The target is a bacterial carrier domain-containing protein.

Target sequence: MTEILLKIINEILDRNGKESLQTLDVQLSLRNDLGFDSLDLAVLTVKIEDQFGIDIFQNGIVDKVYEIINVVSRSE

Starting nanobody, numbered sequentially like the target: QVQLVESGGGLVQPGGSLRLSCAASGFTSSIAIMAWFRQAPGKEREGVSWLRSRNGSTTYVDSVKDRFTISRHNANNTVYLQMNMLKPEDTAIYYCAALARVGSPSSGDYEFYWGQGTQVTVSS

Folding the sequences together gives this model.
């Protein structure tokens, strides 16, 4: 699960012209640390739903990587 | 040609309502998200609400939750934004957007497509 999430995040970073992460720090902020805007968040939710079948924003917009992991882990 | 056509913007008093619509046409691949964004003067464009085509799930930013409703009419890629209890802070250009798959179905690549925007002004 963490490897797949890292791949998705790196795909979005690559689209933004930024360097890929080697490891996924769960304390990272999508907006403040990774620089994701509202468009990037929309792409993220689509890629996560394609992979895991869940909507990570169903209960509100999340920002920290650990919040995503918590949502995905509960549905697995 | 890919087209997104917004309508329904205008001037309304505080507490009033407007319904925006967006018709998507010309897409050759599936649309994953139909969304509304807005941009107020001097601010960055922000997401307001989006609808996931696969299962119909909806997402709202906190500032519009319980006041705005995104919906779709049917499987023809038309979405609506019902805006109730409008406030001056809702004044912005509202853009319809579609996130659609591009290239090979297996590639996982997506692109955003944008309408030209419709002005919503909430003022006495």

Every structure and every effect on binding described here is a computational prediction, not a measurement.

The first variant combines S57R in CDR2 with S104Y and P105Y in CDR3. The binder's Ser57 hydrogen-bonds to target Asp55, while Ser104 and Pro105 have no stable partner. If tested, this variant should come out about level with the parent sequence, which is kept. Arg57 forms a salt bridge with target Asp55 and rests against Gln58, but neither tyrosine engages. Losses elsewhere, including binder Trp50 against target Phe57, may offset the gains.

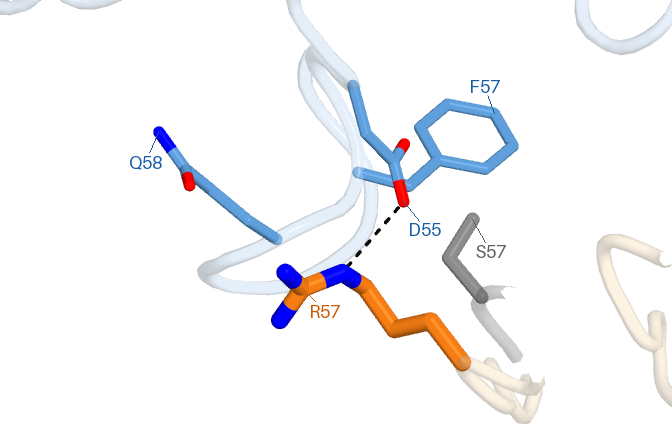
S57R beside target Asp55, Phe57 and Gln58, with the old side chain gray, the new one orange and target residues blue. Throughout, dashed lines are the polar contacts of just the one model drawn; the description keeps to bonds found in a majority of the models.

Next come N55L, L99F and G108V. The binder's Asn55 has no steady contact, Leu99 sits on target Val43 and Val46, and the Gly108 backbone hydrogen-bonds to target Lys47. Together, the changes leave predicted affinity about the same and are dropped. Leu55 meets target Glu49, Ile54 and Asp55, and Phe99 additionally reaches Ala42, but Val108 loses the hydrogen bond and only grazes Asp50. The target's hydrophobic patch appears to tolerate a larger nonpolar residue.

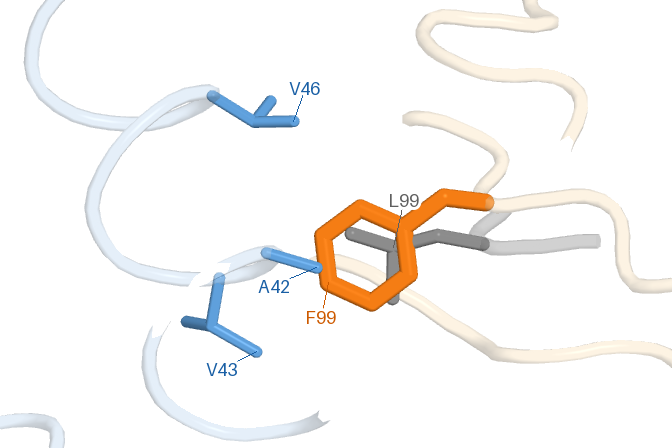
L99F with target Ala42, Val43 and Val46.

S57R now appears alone, replacing the hydrogen bond to target Asp55. If you make this mutation, predicted binding stays roughly put, so Ser57 remains. The arginine lies against target Gln58 without a salt bridge, suggesting that a nearby opposite charge does not guarantee pairing.

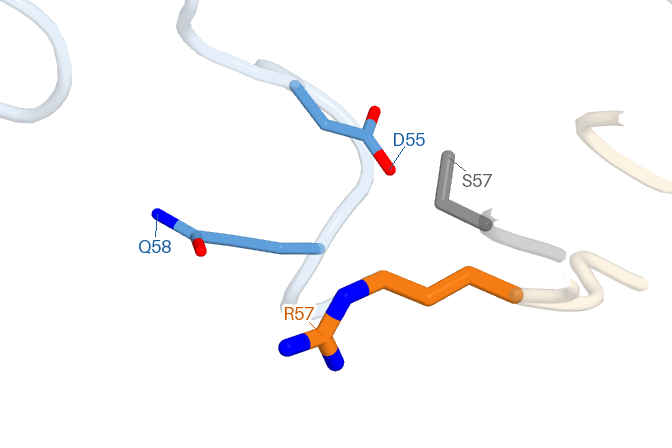
S57R with target Asp55 and Gln58.

R52Y, N55S and S57R change CDR2 together. The binder's Arg52 touches target Val46 and salt-bridges to Glu49, Asn55 is unengaged, and Ser57 bonds to target Asp55. The mutations boost predicted affinity, and this variant becomes the parent sequence. Tyr52 settles on target Thr45, Ser55 hydrogen-bonds to Asp55 and Gln58, and Arg57 pairs with Asp55 while touching Phe57 and Gln58. Since S57R alone is neutral, the gain probably needs one or both companions to fit this target loop.

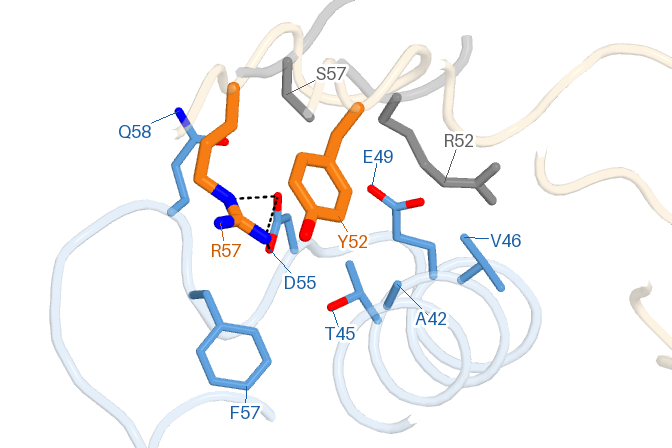
R52Y and S57R with target Thr45, Glu49, Asp55, Phe57 and Gln58.

The next variant carries I33S, Y52E and F112M. The binder's Ile33 covers target Ala42 and Val46, Tyr52 covers Thr45, and Phe112 covers Leu39 and Val43. The computed binding call is greatly weakened relative to the parent sequence. No reliable binding arrangement emerges. Removing hydrophobic bulk while adding negative charge near an acidic surface is a plausible cause, though the mutations share the blame.

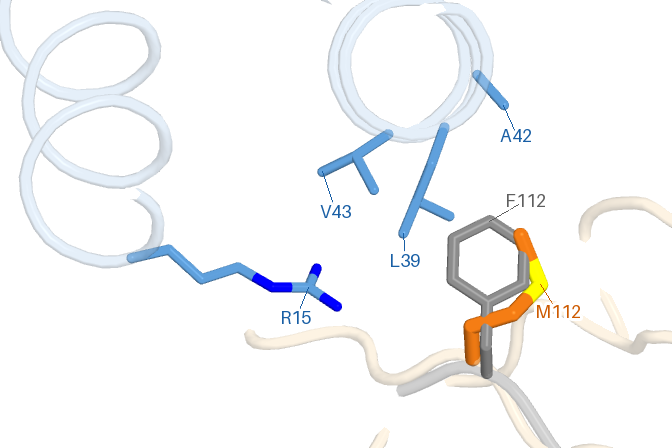
F112M with target Arg15, Leu39, Ala42 and Val43.

A32P alters a CDR1 alanine that touches target Val46. Introduced into this binder, it is a large predicted improvement and joins the parent sequence. Pro32 touches the same valine, while binder Arg54 gains a hydrogen bond to that valine's backbone and Ser55 a backbone bond to target Gln58. Proline restricts backbone motion, so it may hold the loops in a favorable shape.

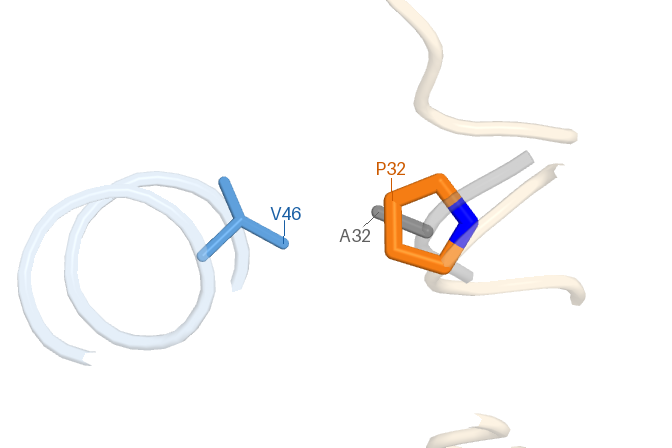
A32P with target Val46.

S104Y, by itself, replaces a CDR3 serine with no lasting target contact. If tested, it should finish about even with the parent sequence, and it is not retained. The tyrosine finds no partner either, probably because the target is out of reach.

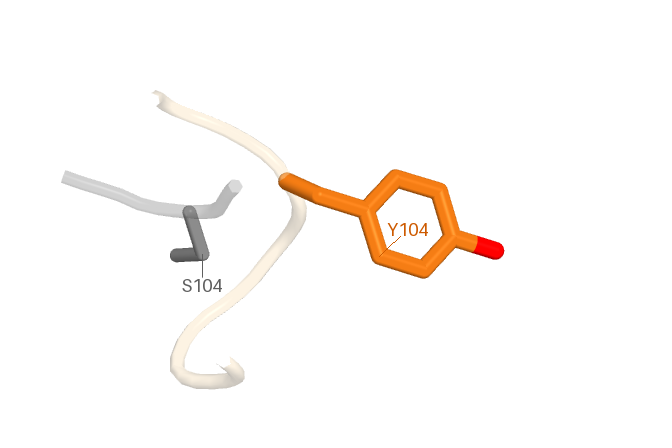
S104Y, with no target residue close enough to draw.

R54H, R57T and R101E replace three binder arginines. Arg54 salt-bridges to target Glu49 and Asp50, Arg57 to Asp55, and Arg101 to Asp50. The combined change sharply decreases predicted affinity. The model cannot place this binder with confidence. It likely needs positive charge opposite these acidic residues, and Glu101 could repel them.

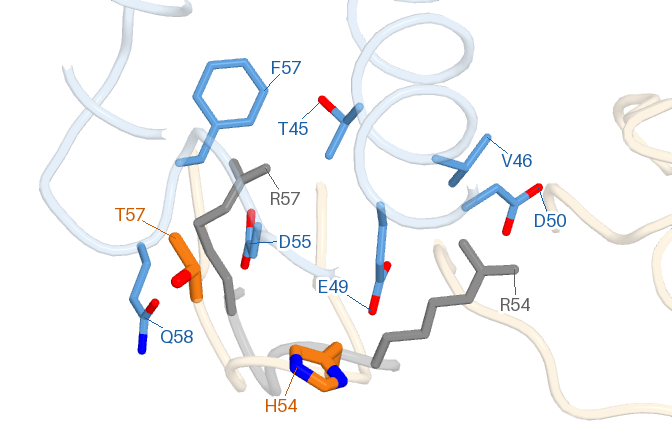
R54H and R57T with target Glu49, Asp50, Asp55 and Phe57.

Y110F removes one hydroxyl from CDR3. The binder's Tyr110 lies against target Val46 and Asp50, hydrogen-bonds to Asp50, and bonds through its backbone to Arg15. If you make this mutation, predicted binding goes down steeply. Phe110 keeps the packing and backbone bond but loses the bond to Asp50, and binder Arg54 loses its salt bridges and hydrogen bond. The hydroxyl seems to support a wider polar network.

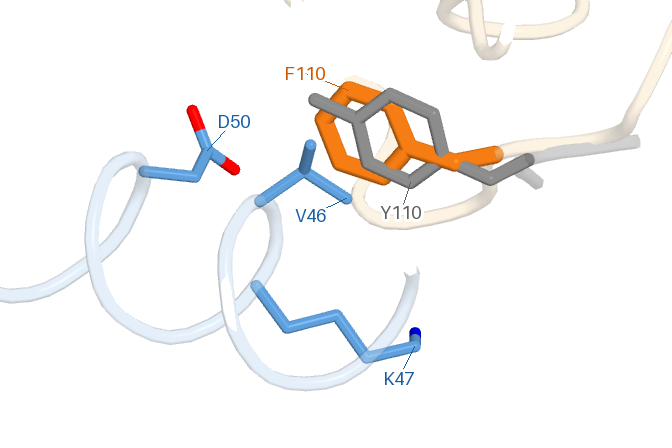
Y110F with target Val46, Lys47 and Asp50.

T58I changes a CDR2 threonine that makes no steady target contact. The mutation boosts predicted affinity and is carried into the parent sequence. Ile58 does not engage the target either, so the contacts leave this gain unexplained.

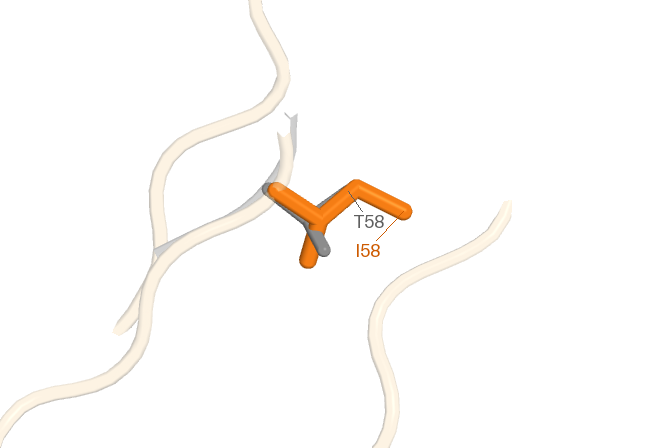
T58I, with no target residue near enough to show.

F112M, now alone, replaces the CDR3 ring that rests on target Leu39 and Val43. The predicted binding call is weakened relative to the parent sequence. Met112 only brushes Leu39, and the binder's framework residues Phe37 and Trp114 lose their hold on it too. The ring probably organizes an aromatic cluster around this leucine.

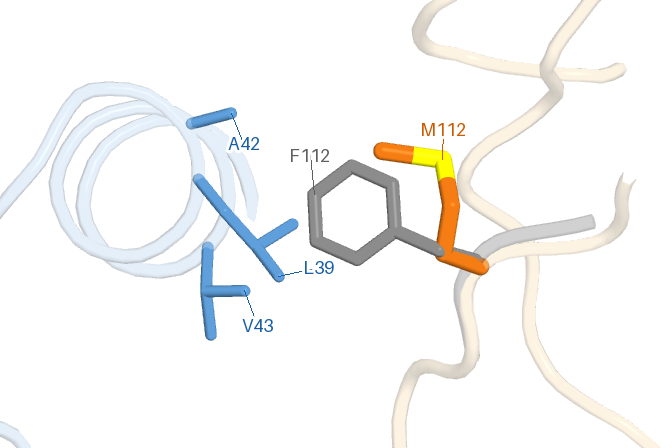
F112M with target Leu39, Ala42 and Val43.

S55N restores the starting residue where the binder's Ser55 nestles against target Asp55 and hydrogen-bonds to both Asp55 and Gln58. Introduced here, it is a predicted setback for binding. Asn55 keeps only the bond to Asp55, suggesting that the smaller serine fits this loop more closely.

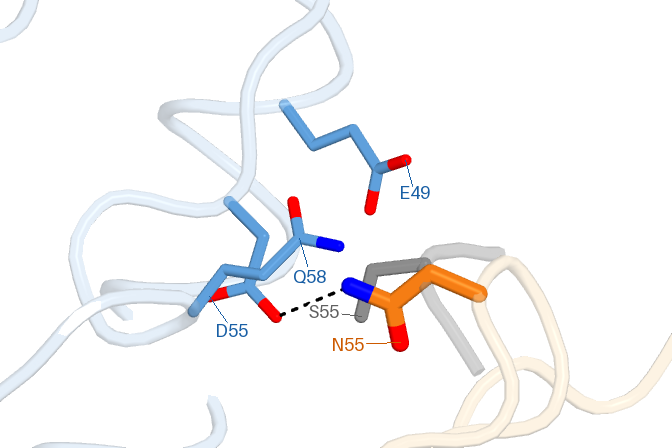
S55N with target Glu49, Asp55 and Gln58.

S55T, L99Y and Y110E arrive together. The binder's Ser55 bonds to target Asp55 and Gln58, Leu99 covers Ala42, Val43 and Val46, and Tyr110 engages Arg15, Val46 and Asp50. If tested, the variant should fall far behind the parent sequence. Thr55 keeps both partners and Tyr99 keeps the valines, but Glu110 puts negative charge beside target Asp50. Repulsion and the missing ring are likely contributors, although these mutations are not separated.

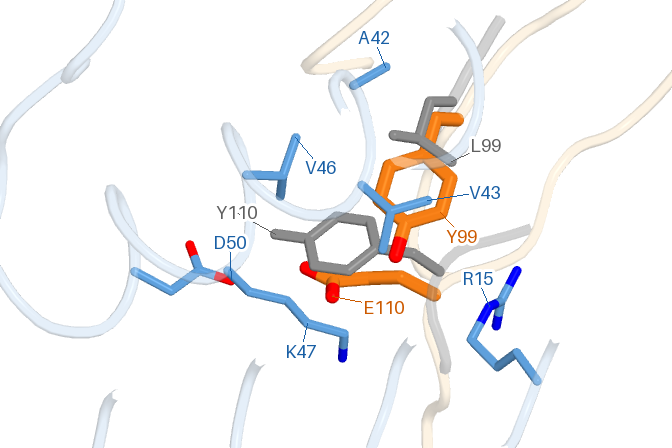
Y110E and L99Y with target Arg15, Ala42, Val43, Val46 and Asp50.

L99D replaces the CDR3 leucine seated on target Ala42, Val43 and Val46. Within the binder, this change greatly decreases predicted affinity. No dependable complex is modelled, probably because a carboxylate would have to shed water against a nonpolar surface that offers nothing in return.

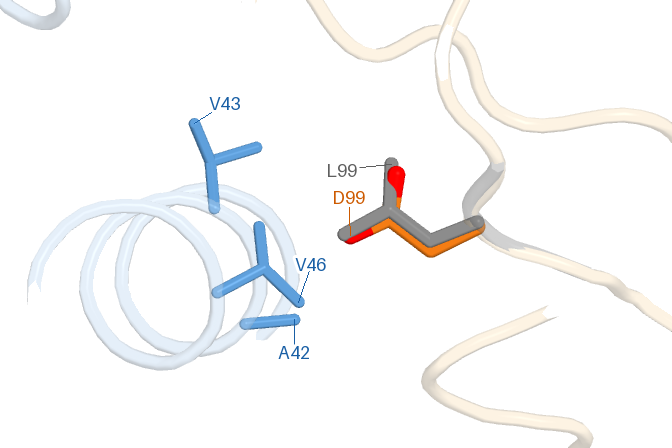
L99D laid onto the earlier design's pose, with target Ala42, Val43 and Val46.

Y52R returns arginine to the position where the binder's Tyr52 rests on target Thr45. If you make this mutation, predicted binding drops a long way. Arg52 still touches Thr45 and adds a salt bridge to target Asp55, but binder Trp50 loses target Leu39 and Ala42, and Arg54 loses its bond to the Val46 backbone. The new ion pair apparently cannot repay the disruption around it.

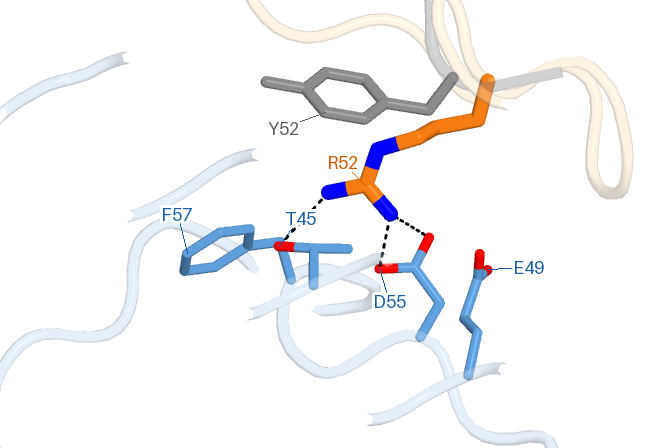
Y52R with target Thr45, Glu49, Asp55 and Phe57.

R57G removes the binder side chain that pairs with target Asp55 and leans on Phe57. The mutation severely compromises predicted affinity. Gly57 makes no stable contact, and binder Arg54 again loses its hydrogen bond. Arginine, neutral when added to the starting design, appears important in the remodelled CDR2, though glycine's flexibility may also contribute.

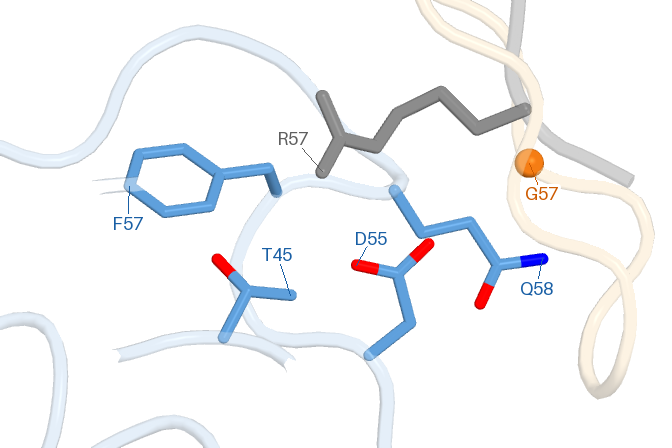
R57G with target Thr45, Asp55, Phe57 and Gln58.

F112L puts leucine in place of the binder ring covering target Leu39 and Val43. The computed binding call is weakened relative to the parent sequence. Leu112 keeps only Leu39, from which binder Phe37 and Trp114 again withdraw. As with methionine, hydrophobicity without the ring's shape seems insufficient.

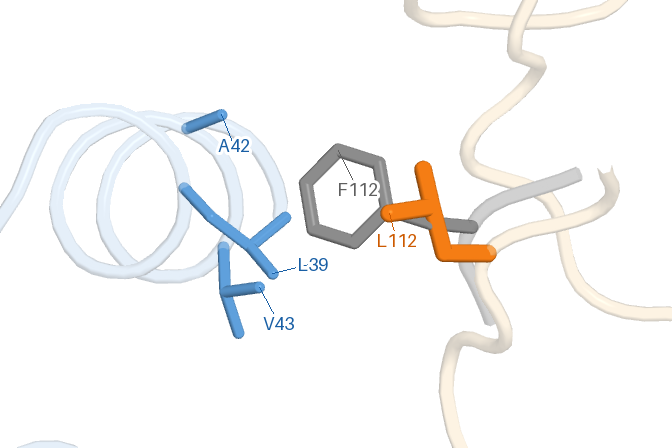
F112L with target Leu39, Ala42 and Val43.

Another variant combines I33L, R54I and Y110F. The binder's Ile33 sits on target Ala42 and Val46, Arg54 pairs with Glu49 and Asp50, and Tyr110 hydrogen-bonds to Asp50 and Arg15. Introduced together, these are a predicted setback. Leu33 makes only glancing contact, Ile54 touches Glu49 without a salt bridge, and Phe110 packs without hydrogen bonds. Lost polar pairing probably contributes, but the contacts do not explain why the drop is smaller than for Y110F alone in the earlier parent sequence.

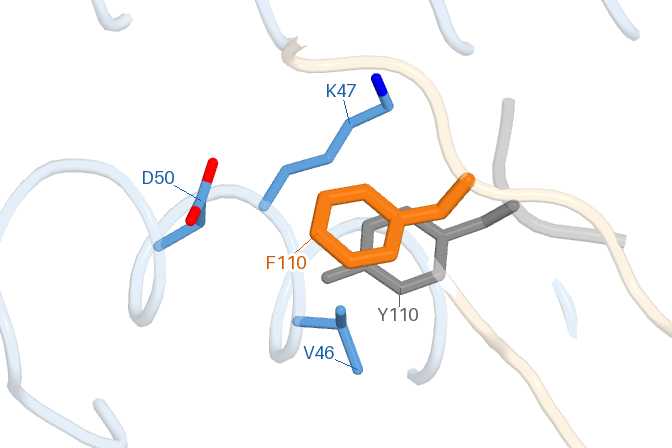
Y110F with target Val46, Lys47 and Asp50.

The best design overall carries A32P, R52Y, N55S, S57R and T58I, and is predicted to bind far better than the starting nanobody, with a confidently modelled interface.

Final sequence: QVQLVESGGGLVQPGGSLRLSCAASGFTSSIPIMAWFRQAPGKEREGVSWLYSRSGRITYVDSVKDRFTISRHNANNTVYLQMNMLKPEDTAIYYCAALARVGSPSSGDYEFYWGQGTQVTVSS

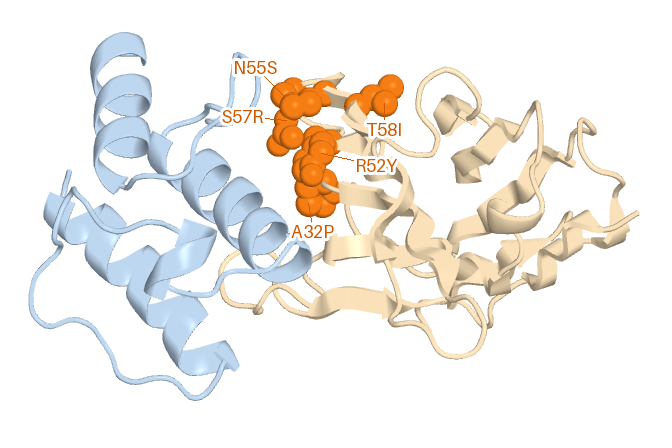
The final complex, with the target pale blue, the binder pale orange and side chains that differ from the start as orange spheres.

The predictions favor a binder that covers the target's helical hydrophobic patch of Leu39, Ala42, Val43 and Val46. Binder Pro32, Ile33 and a nonpolar residue at 99 cover much of it, while aromatic Phe112 joins Phe37, Trp50 and Trp114 around target Leu39. Binder Tyr52 is preferred over arginine against target Thr45, and Ile58 helps without direct contact.

At the acidic rim, the predictions favor positive charges and hydrogen-bond donors: binder Arg54 for target Glu49 and Asp50, Arg101 and the Tyr110 hydroxyl for Asp50, and Arg57 with a small Ser55 for the loop around Asp55. The evidence for Ile33, Arg54 and Arg101 comes only from contacts and combined mutations. The predictions disfavor acidic side chains facing either the patch or the rim, losing the ring at binder position 112, and removing the hydroxyl at 110. Added bulk that cannot reach the target, as at binder position 104, brings no predicted benefit.